Student: How does a binder grip a mostly helical surface where a few nonpolar side chains lie among lysines and glutamates? The target is a lysozyme from Campylobacter, and the binder is an 80-residue miniprotein.

Target sequence: MTHLSNDGQNLLKNIEKLRLKPYNDQNGKEITSYVKGATIGYGHLIGQNEWDLYKNGITLQEADKLFKSDLLPFENAVKNSINSSLAQNEFDALVILCFNIGIDNFKNSFVAKIINGEKTGYKTLKEAWMAWNKSQNKVMQGLINRRNAEYKLYIQGGYEKW

Starting binder: MKYEDLSPENQKLADAFTEKVKKIFGNDSPLSGIKVAAQTDKGFDLVYDMIMEQFEDNAALAYFLSSVLYKARLAWRAKQ

Backbone model:
Amino acid sequence: MTHLSNDGQNLLKNIEKLRLKPYNDQNGKEITSYVKGATIGYGHLIGQNEWDLYKNGITLQEADKLFKSDLLPFENAVKNSINSSLAQNEFDALVILCFNIGIDNFKNSFVAKIINGEKTGYKTLKEAWMAWNKSQNKVMQGLINRRNAEYKLYIQGGYEKW
Amino acid sequence: MKYEDLSPENQKLADAFTEKVKKIFGNDSPLSGIKVAAQTDKGFDLVYDMIMEQFEDNAALAYFLSSVLYKARLAWRAKQ
């Protein structure tokens, strides 16, 4: 395998709501000058030295291609971090998790270690998965909801929104 | 990601791909073929599809080349 399924892509697209103009990811407001957290498309973070490229917006077709390109490193990270074969729903769940927590965090996660058969400080895969529930050192209900949907996708399938 | 971050093997593959695109879009142009292709929707789509098909199993190279193509497109559009 090695790509997020269409169902997985559609799930992420529904959550990362399409924006064709740059916006501030902290408050959702459209911006006309660079700020840290400037975002466009399906959640693409704009680097400061890329601002001039994105400041006038992108088309839907460009956003779709950007999203598929942005997925490549995350798909690769899951493929290279997990030693066993994965069903499509399992691969999708791990890519969706990796997309949210980041490649370095995923590679070093107890989620990846448990799936690879390593001993960890967690009793179950679910506990390790659900531990990724904080933003800025605060537990966030939205992350709890996301982790639950990802874990359900992993163990039984079902591409449920969170 | 920069060209210099690619493995030597991937640098060779990127060079070969760039030459291939130049023969299609920019053989007589001082611009790279990727920059010429990026100036139209048809050229952009064709090169994007070529990258994804040819380098399906080489995520680092596919990501690099698609980034070059996408930035060339946006740079051209910024001048319009």

Tutor: It has to cover nonpolar atoms while leaving charged groups either water or a partner. Every structure and outcome here is a model's prediction, untested by experiment. Each step is compared with the reference, the best design so far.

Student: The first step is Y48R. In binder helix 3, Tyr48 lies against target Lys65. What happens?

Tutor: Predicted binding is weaker, and the complex has no reliable arrangement. A positive side chain beside a lysine may be repelled.

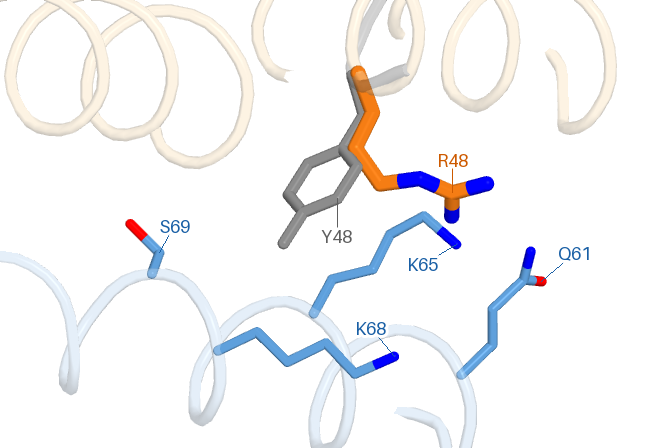
Y48R overlaid on the reference pose near target Lys65 and Lys68, with the old side chain gray, the new one orange and target residues blue. Each close-up shows one of several predicted models, with close polar atoms joined by dashes; only those that persist from model to model count as bonds in the text.

Student: What about L74Q? Leu74, in binder helix 4, touches target Leu53 and Tyr54.

Tutor: This weakens predicted binding. The glutamine cannot be placed with confidence, but a polar amide is probably a poor cover for that nonpolar patch.

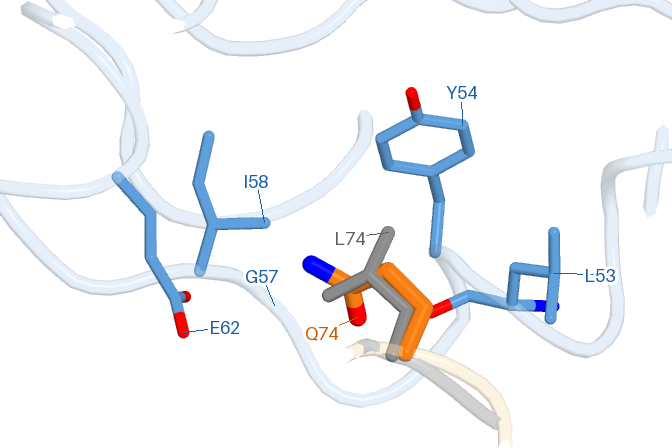
L74Q overlaid on the reference pose beside target Leu53 and Tyr54.

Student: And Y48F, which takes the hydroxyl off the ring lying against target Lys65?

Tutor: Predicted binding is much stronger, and this becomes the reference. Phe48 touches both target Lys65 and Lys68. Binder Phe44 and Arg73 also gain packing against target Glu62, and binder Asp45 against Lys65. Lysine has a hydrocarbon stem beneath its charge, and the ring may settle onto those stems better with no hydroxyl to accommodate.

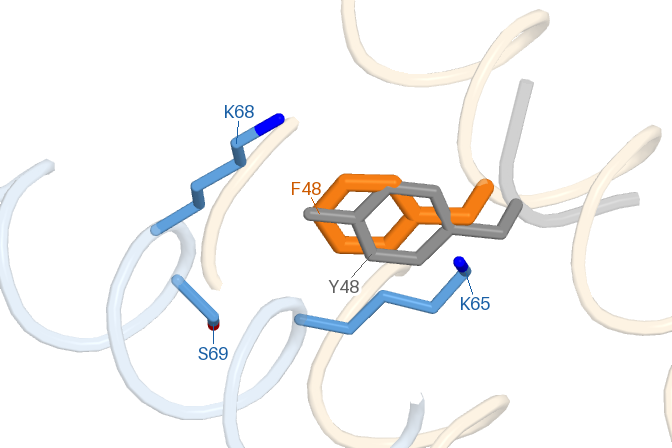
Y48F with target Lys65, Lys68 and Ser69.

Student: Next come F48Q and A62F. Binder Phe48 covers those lysines, and Ala62 touches target Leu72.

Tutor: The pair is predicted to bind much more weakly, with no dependable pose. Losing the ring could cost packing, or the bulk at 62 could crowd the interface.

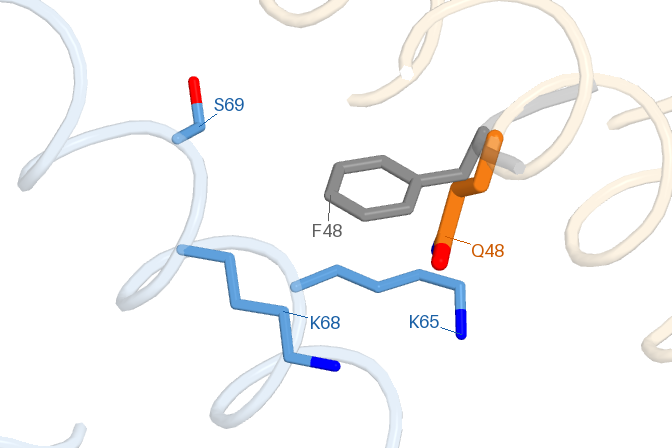
F48Q overlaid on the reference pose near target Lys65 and Lys68.

Student: What of D45K with D57H? Binder Asp45 packs and forms a salt bridge with target Lys65, while Asp57, in a binder loop, pairs with target Lys79.

Tutor: Expected binding is far weaker, and the new contacts are uncertain. Both target lysines lose an acidic partner, and one would face a like charge, which plausibly explains the loss.

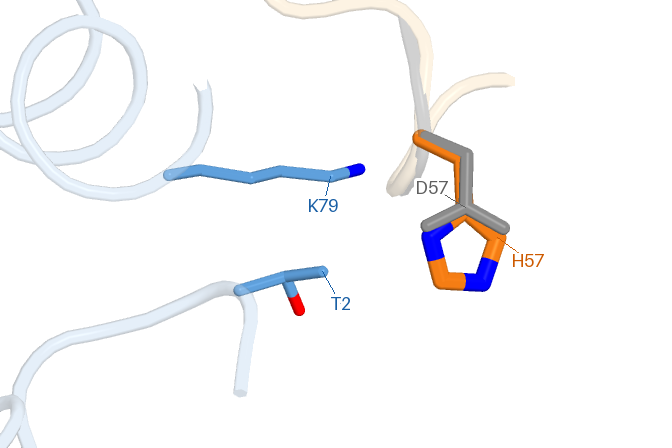
D57H overlaid on the reference pose near target Thr2 and Lys79.

Student: Then Y63K with R77K? Binder Tyr63 rests on target Ser69, Leu72 and Pro73. Binder Arg77 hydrogen-bonds to the backbone of target Gly57 and lies against Glu62 in a salt bridge.

Tutor: Modelled binding becomes much weaker. Lys63 hydrogen-bonds to target Ser69 and pairs with Asp70, but leaves Leu72 and Pro73. Lys77 keeps target Glu62 and loses Gly57. The added polar contacts may not repay the lost nonpolar cover, though either mutation could contribute.

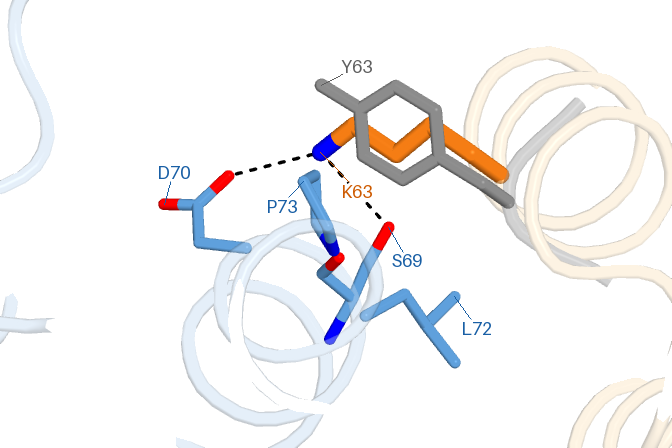
Y63K with target Ser69, Asp70, Leu72 and Pro73.

Student: How do F44I and D45E fare? Binder Phe44 touches target Glu62 and Lys65, and Asp45 pairs with that lysine.

Tutor: They give much weaker predicted binding and no trustworthy pose. Each keeps its chemical class, so shape or reach probably matters at one position or both.

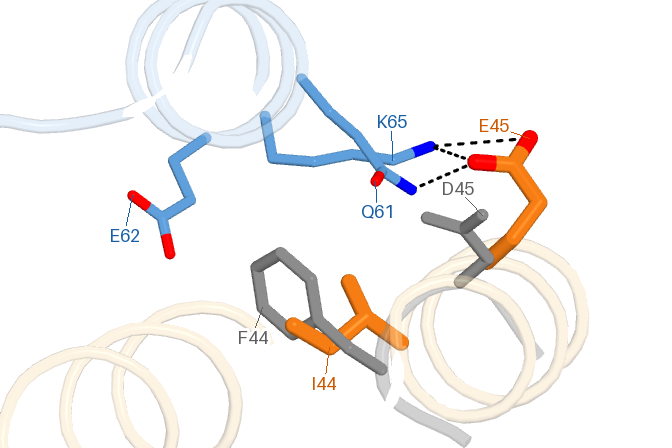
F44I and D45E with target Gln61, Glu62 and Lys65.

Student: And F48Q with D57N? These replace the ring on target Lys65 and Lys68 and the acid paired with target Lys79.

Tutor: Binding is predicted to be far weaker, and the binder's placement is unresolved. Neutral amides supply neither an aromatic face nor a negative charge, and either loss might matter.

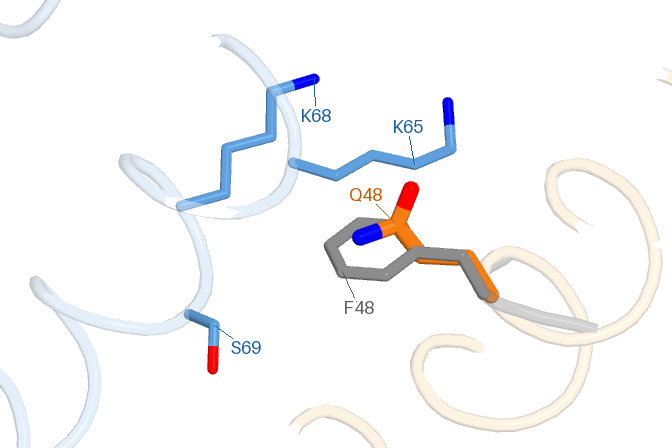
F48Q overlaid on the reference pose beside target Lys65, Lys68 and Ser69.

Student: What does F48L do alone, at the position covering target Lys65 and Lys68?

Tutor: It makes computed binding much weaker, leaving no reliable contacts to read. Here the loss belongs to position 48. Being nonpolar is apparently not enough, and a flat ring may span the lysine stems as branched leucine cannot.

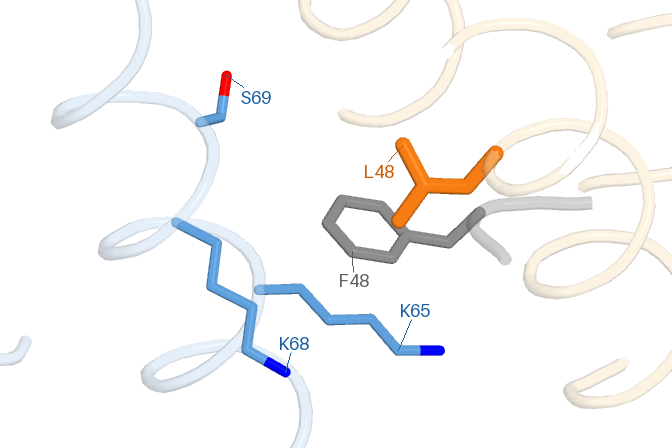
F48L with target Lys65, Lys68 and Ser69.

Student: Now D45Q with F48T. Both original residues touch target Lys65, and the ring also reaches Lys68.

Tutor: Predicted binding is again far weaker, without a settled pose. The likely difficulty is that Lys65 loses its charge partner and its aromatic cover together.

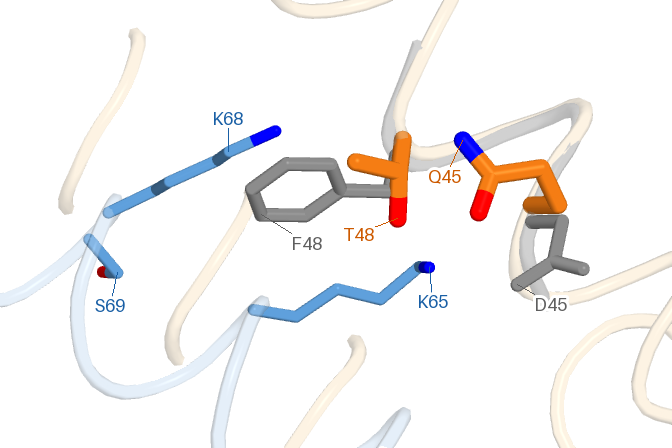
F48T and D45Q overlaid on the reference pose near target Lys65 and Lys68.

Student: What about Y63W with R77L? Binder Tyr63 covers target Ser69, Leu72 and Pro73, while Arg77 holds target Gly57 and Glu62.

Tutor: Much weaker binding is predicted, and the geometry is uncertain. Tryptophan may be too large, and leucine cannot make arginine's polar contacts, but their effects are not separated.

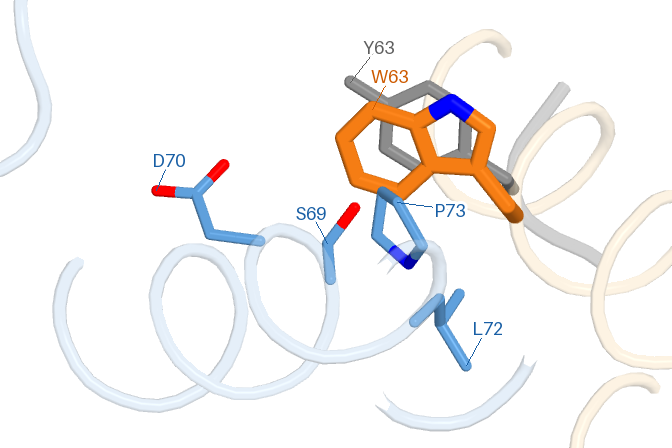
Y63W with target Ser69, Leu72 and Pro73.

Student: Next are K42E and Y70I. Binder Lys42 has no lasting contact with the target, and Tyr70 touches target Tyr54, Glu62 and Leu66.

Tutor: Together they make predicted binding much stronger, so both join Phe48 in the reference. Ile70 sits against target Lys65 and Leu66, while Glu42 makes no consistent contact. Binder Asp45 loses its packing on Lys65 but keeps the salt bridge. The compact isoleucine may fit better between the helices, and the glutamate may improve the charge balance. Neither can take the credit alone.

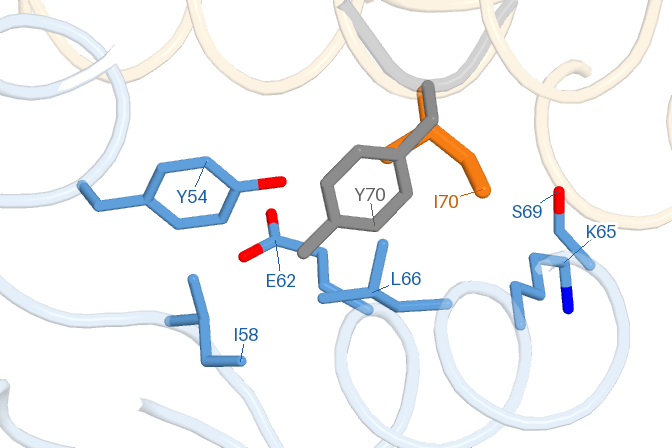
Y70I with target Tyr54, Glu62, Lys65 and Leu66.

Student: And A62V with L74Q? Binder Ala62 meets target Leu72, and Leu74 now touches target Leu53, Tyr54 and Glu62.

Tutor: Modelled binding is far weaker, with no credible placement. L74Q was unfavorable alone in the starting design, consistent with a need for nonpolar cover there. Valine's share is unknown.

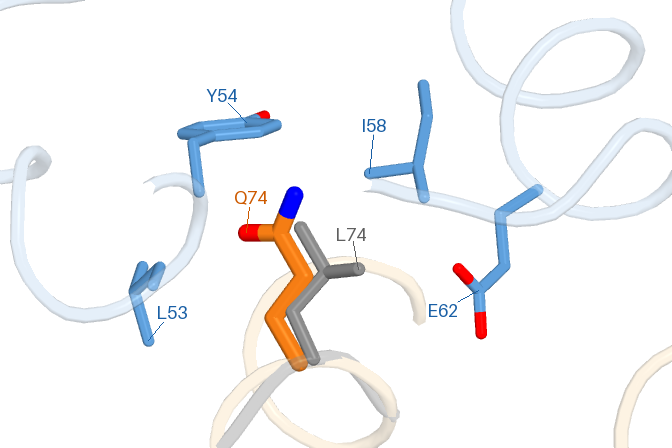
L74Q overlaid on the reference pose near target Leu53, Tyr54 and Glu62.

Student: What happens with K71I? Binder Lys71 forms a salt bridge with target Glu50 and leans on Leu53.

Tutor: Predicted binding is about the same, so the reference stays. Ile71 keeps the Leu53 contact without the bridge. Perhaps that charge pair gains little over contact with water, or nonpolar packing makes up for it.

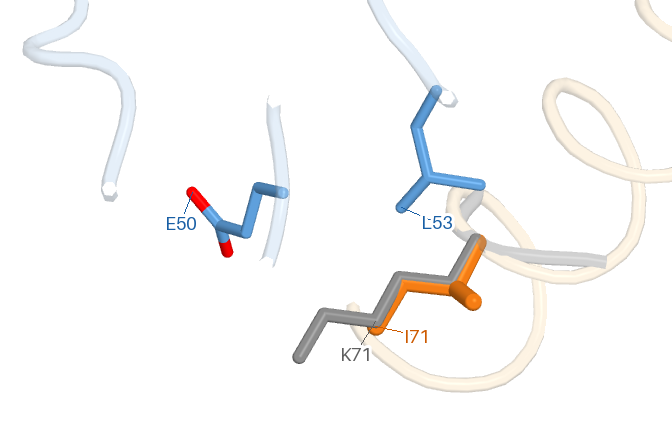
K71I with target Glu50 and Leu53.

Student: Then S67N with R77F? Binder Ser67 only grazes target Ser69, and Arg77 engages target Gly57 and Glu62.

Tutor: Expected binding hardly changes, and neither is kept. Asn67 hydrogen-bonds to target Ser69, while Phe77 has no persistent partner. Either the new bond offsets the loss, or arginine's contacts matter less than they appear to.

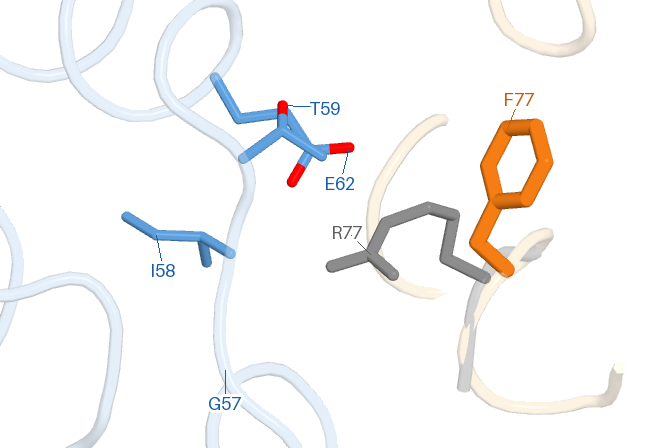
R77F with target Gly57 and Glu62.

Student: How about F44Q with M52A? Binder Phe44 lies across target Gln61, Glu62 and Lys65, and Met52 touches target Leu72.

Tutor: The prediction is weaker binding. Gln44 retains only Lys65, and Ala52 falls short of the target. Binder Asp41 also loses a backbone hydrogen bond to target Gln61, and binder Ala62 loses Leu72. Reduced packing along helix 3 is a likely cause, arising from either mutation or both.

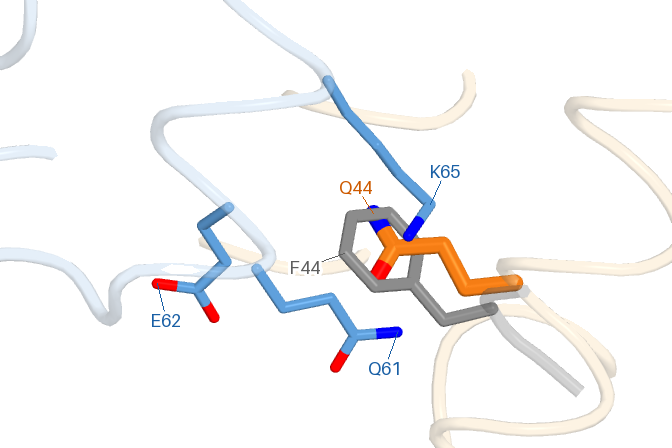
F44Q with target Gln61, Glu62 and Lys65.

Student: And D41E with R77K? Binder Asp41 touches target Gln61 and makes that backbone hydrogen bond, while Arg77 contacts target Gly57 and Glu62.

Tutor: Computed binding is essentially level, and the reference stands. Glu41 still touches Gln61 and Lys77 still pairs with Glu62, but the hydrogen bonds go, suggesting they are dispensable. This also points toward Y63K in the earlier pairing with R77K, although the background differs.

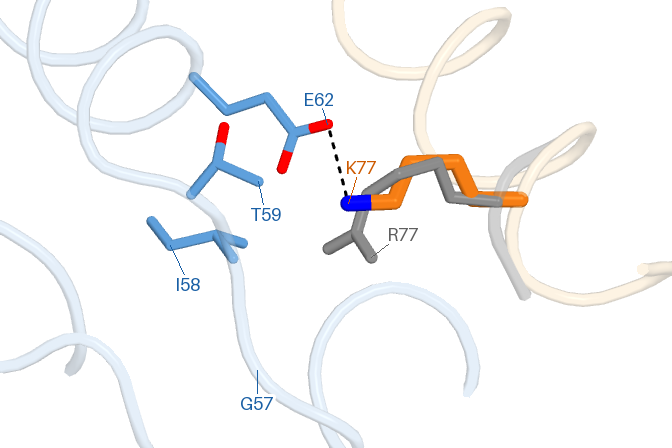
R77K with target Gly57 and Glu62.

Student: What does Y63F do to the ring resting on target Ser69, Leu72 and Pro73?

Tutor: It leaves predicted binding about unchanged and is not carried forward. Phe63 touches the same residues, so the ring seems to matter more than its hydroxyl.

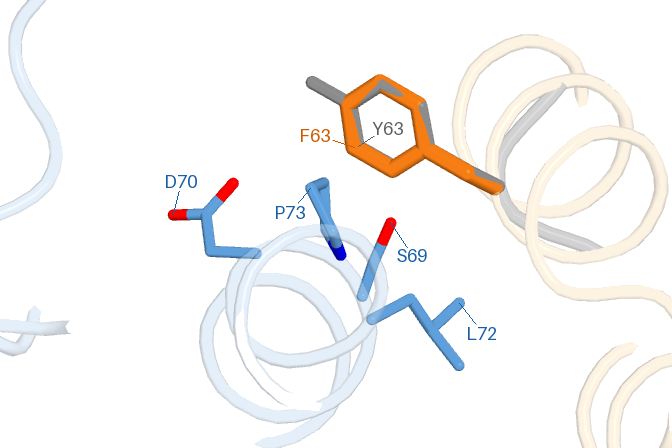
Y63F with target Ser69, Leu72 and Pro73.

Student: Which design is best overall?

Tutor: The one carrying K42E, Y48F and Y70I. Its predicted binding is much stronger than the starting design's, and its interface is modelled with confidence.

Final binder: MKYEDLSPENQKLADAFTEKVKKIFGNDSPLSGIKVAAQTDEGFDLVFDMIMEQFEDNAALAYFLSSVLIKARLAWRAKQ

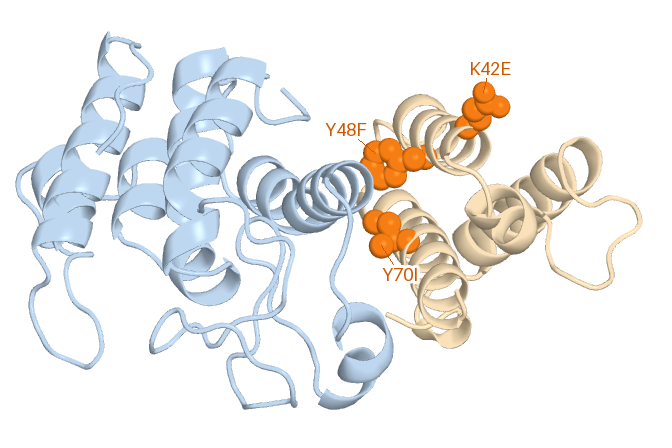
The final complex, with the target pale blue, the binder pale orange and the side chains from K42E, Y48F and Y70I as orange spheres.

Student: So what does this target want from a binder?

Tutor: The predictions favor well-fitted nonpolar side chains on helices 3 and 4. The clearest cases are binder Phe48, over target Lys65 and Lys68, and binder Leu74, over target Leu53 and Tyr54. Paired mutations give less direct support to the binder's Phe44 and Met52, a small residue at 62, and Ile70 together with Glu42. Tyrosine or phenylalanine serves at 63. Around this packing, they favor keeping binder Asp45 and Asp57 as partners for target lysines, while binder positions 41, 67, 71 and 77 appear more tolerant.

They argue against tyrosine, leucine or polar residues at 48, glutamine at 74, and probably lysine or tryptophan at 63. Positive charges facing target Lys65 also look unfavorable, since that lysine seems best met by a ring along its stem and an acid at its tip.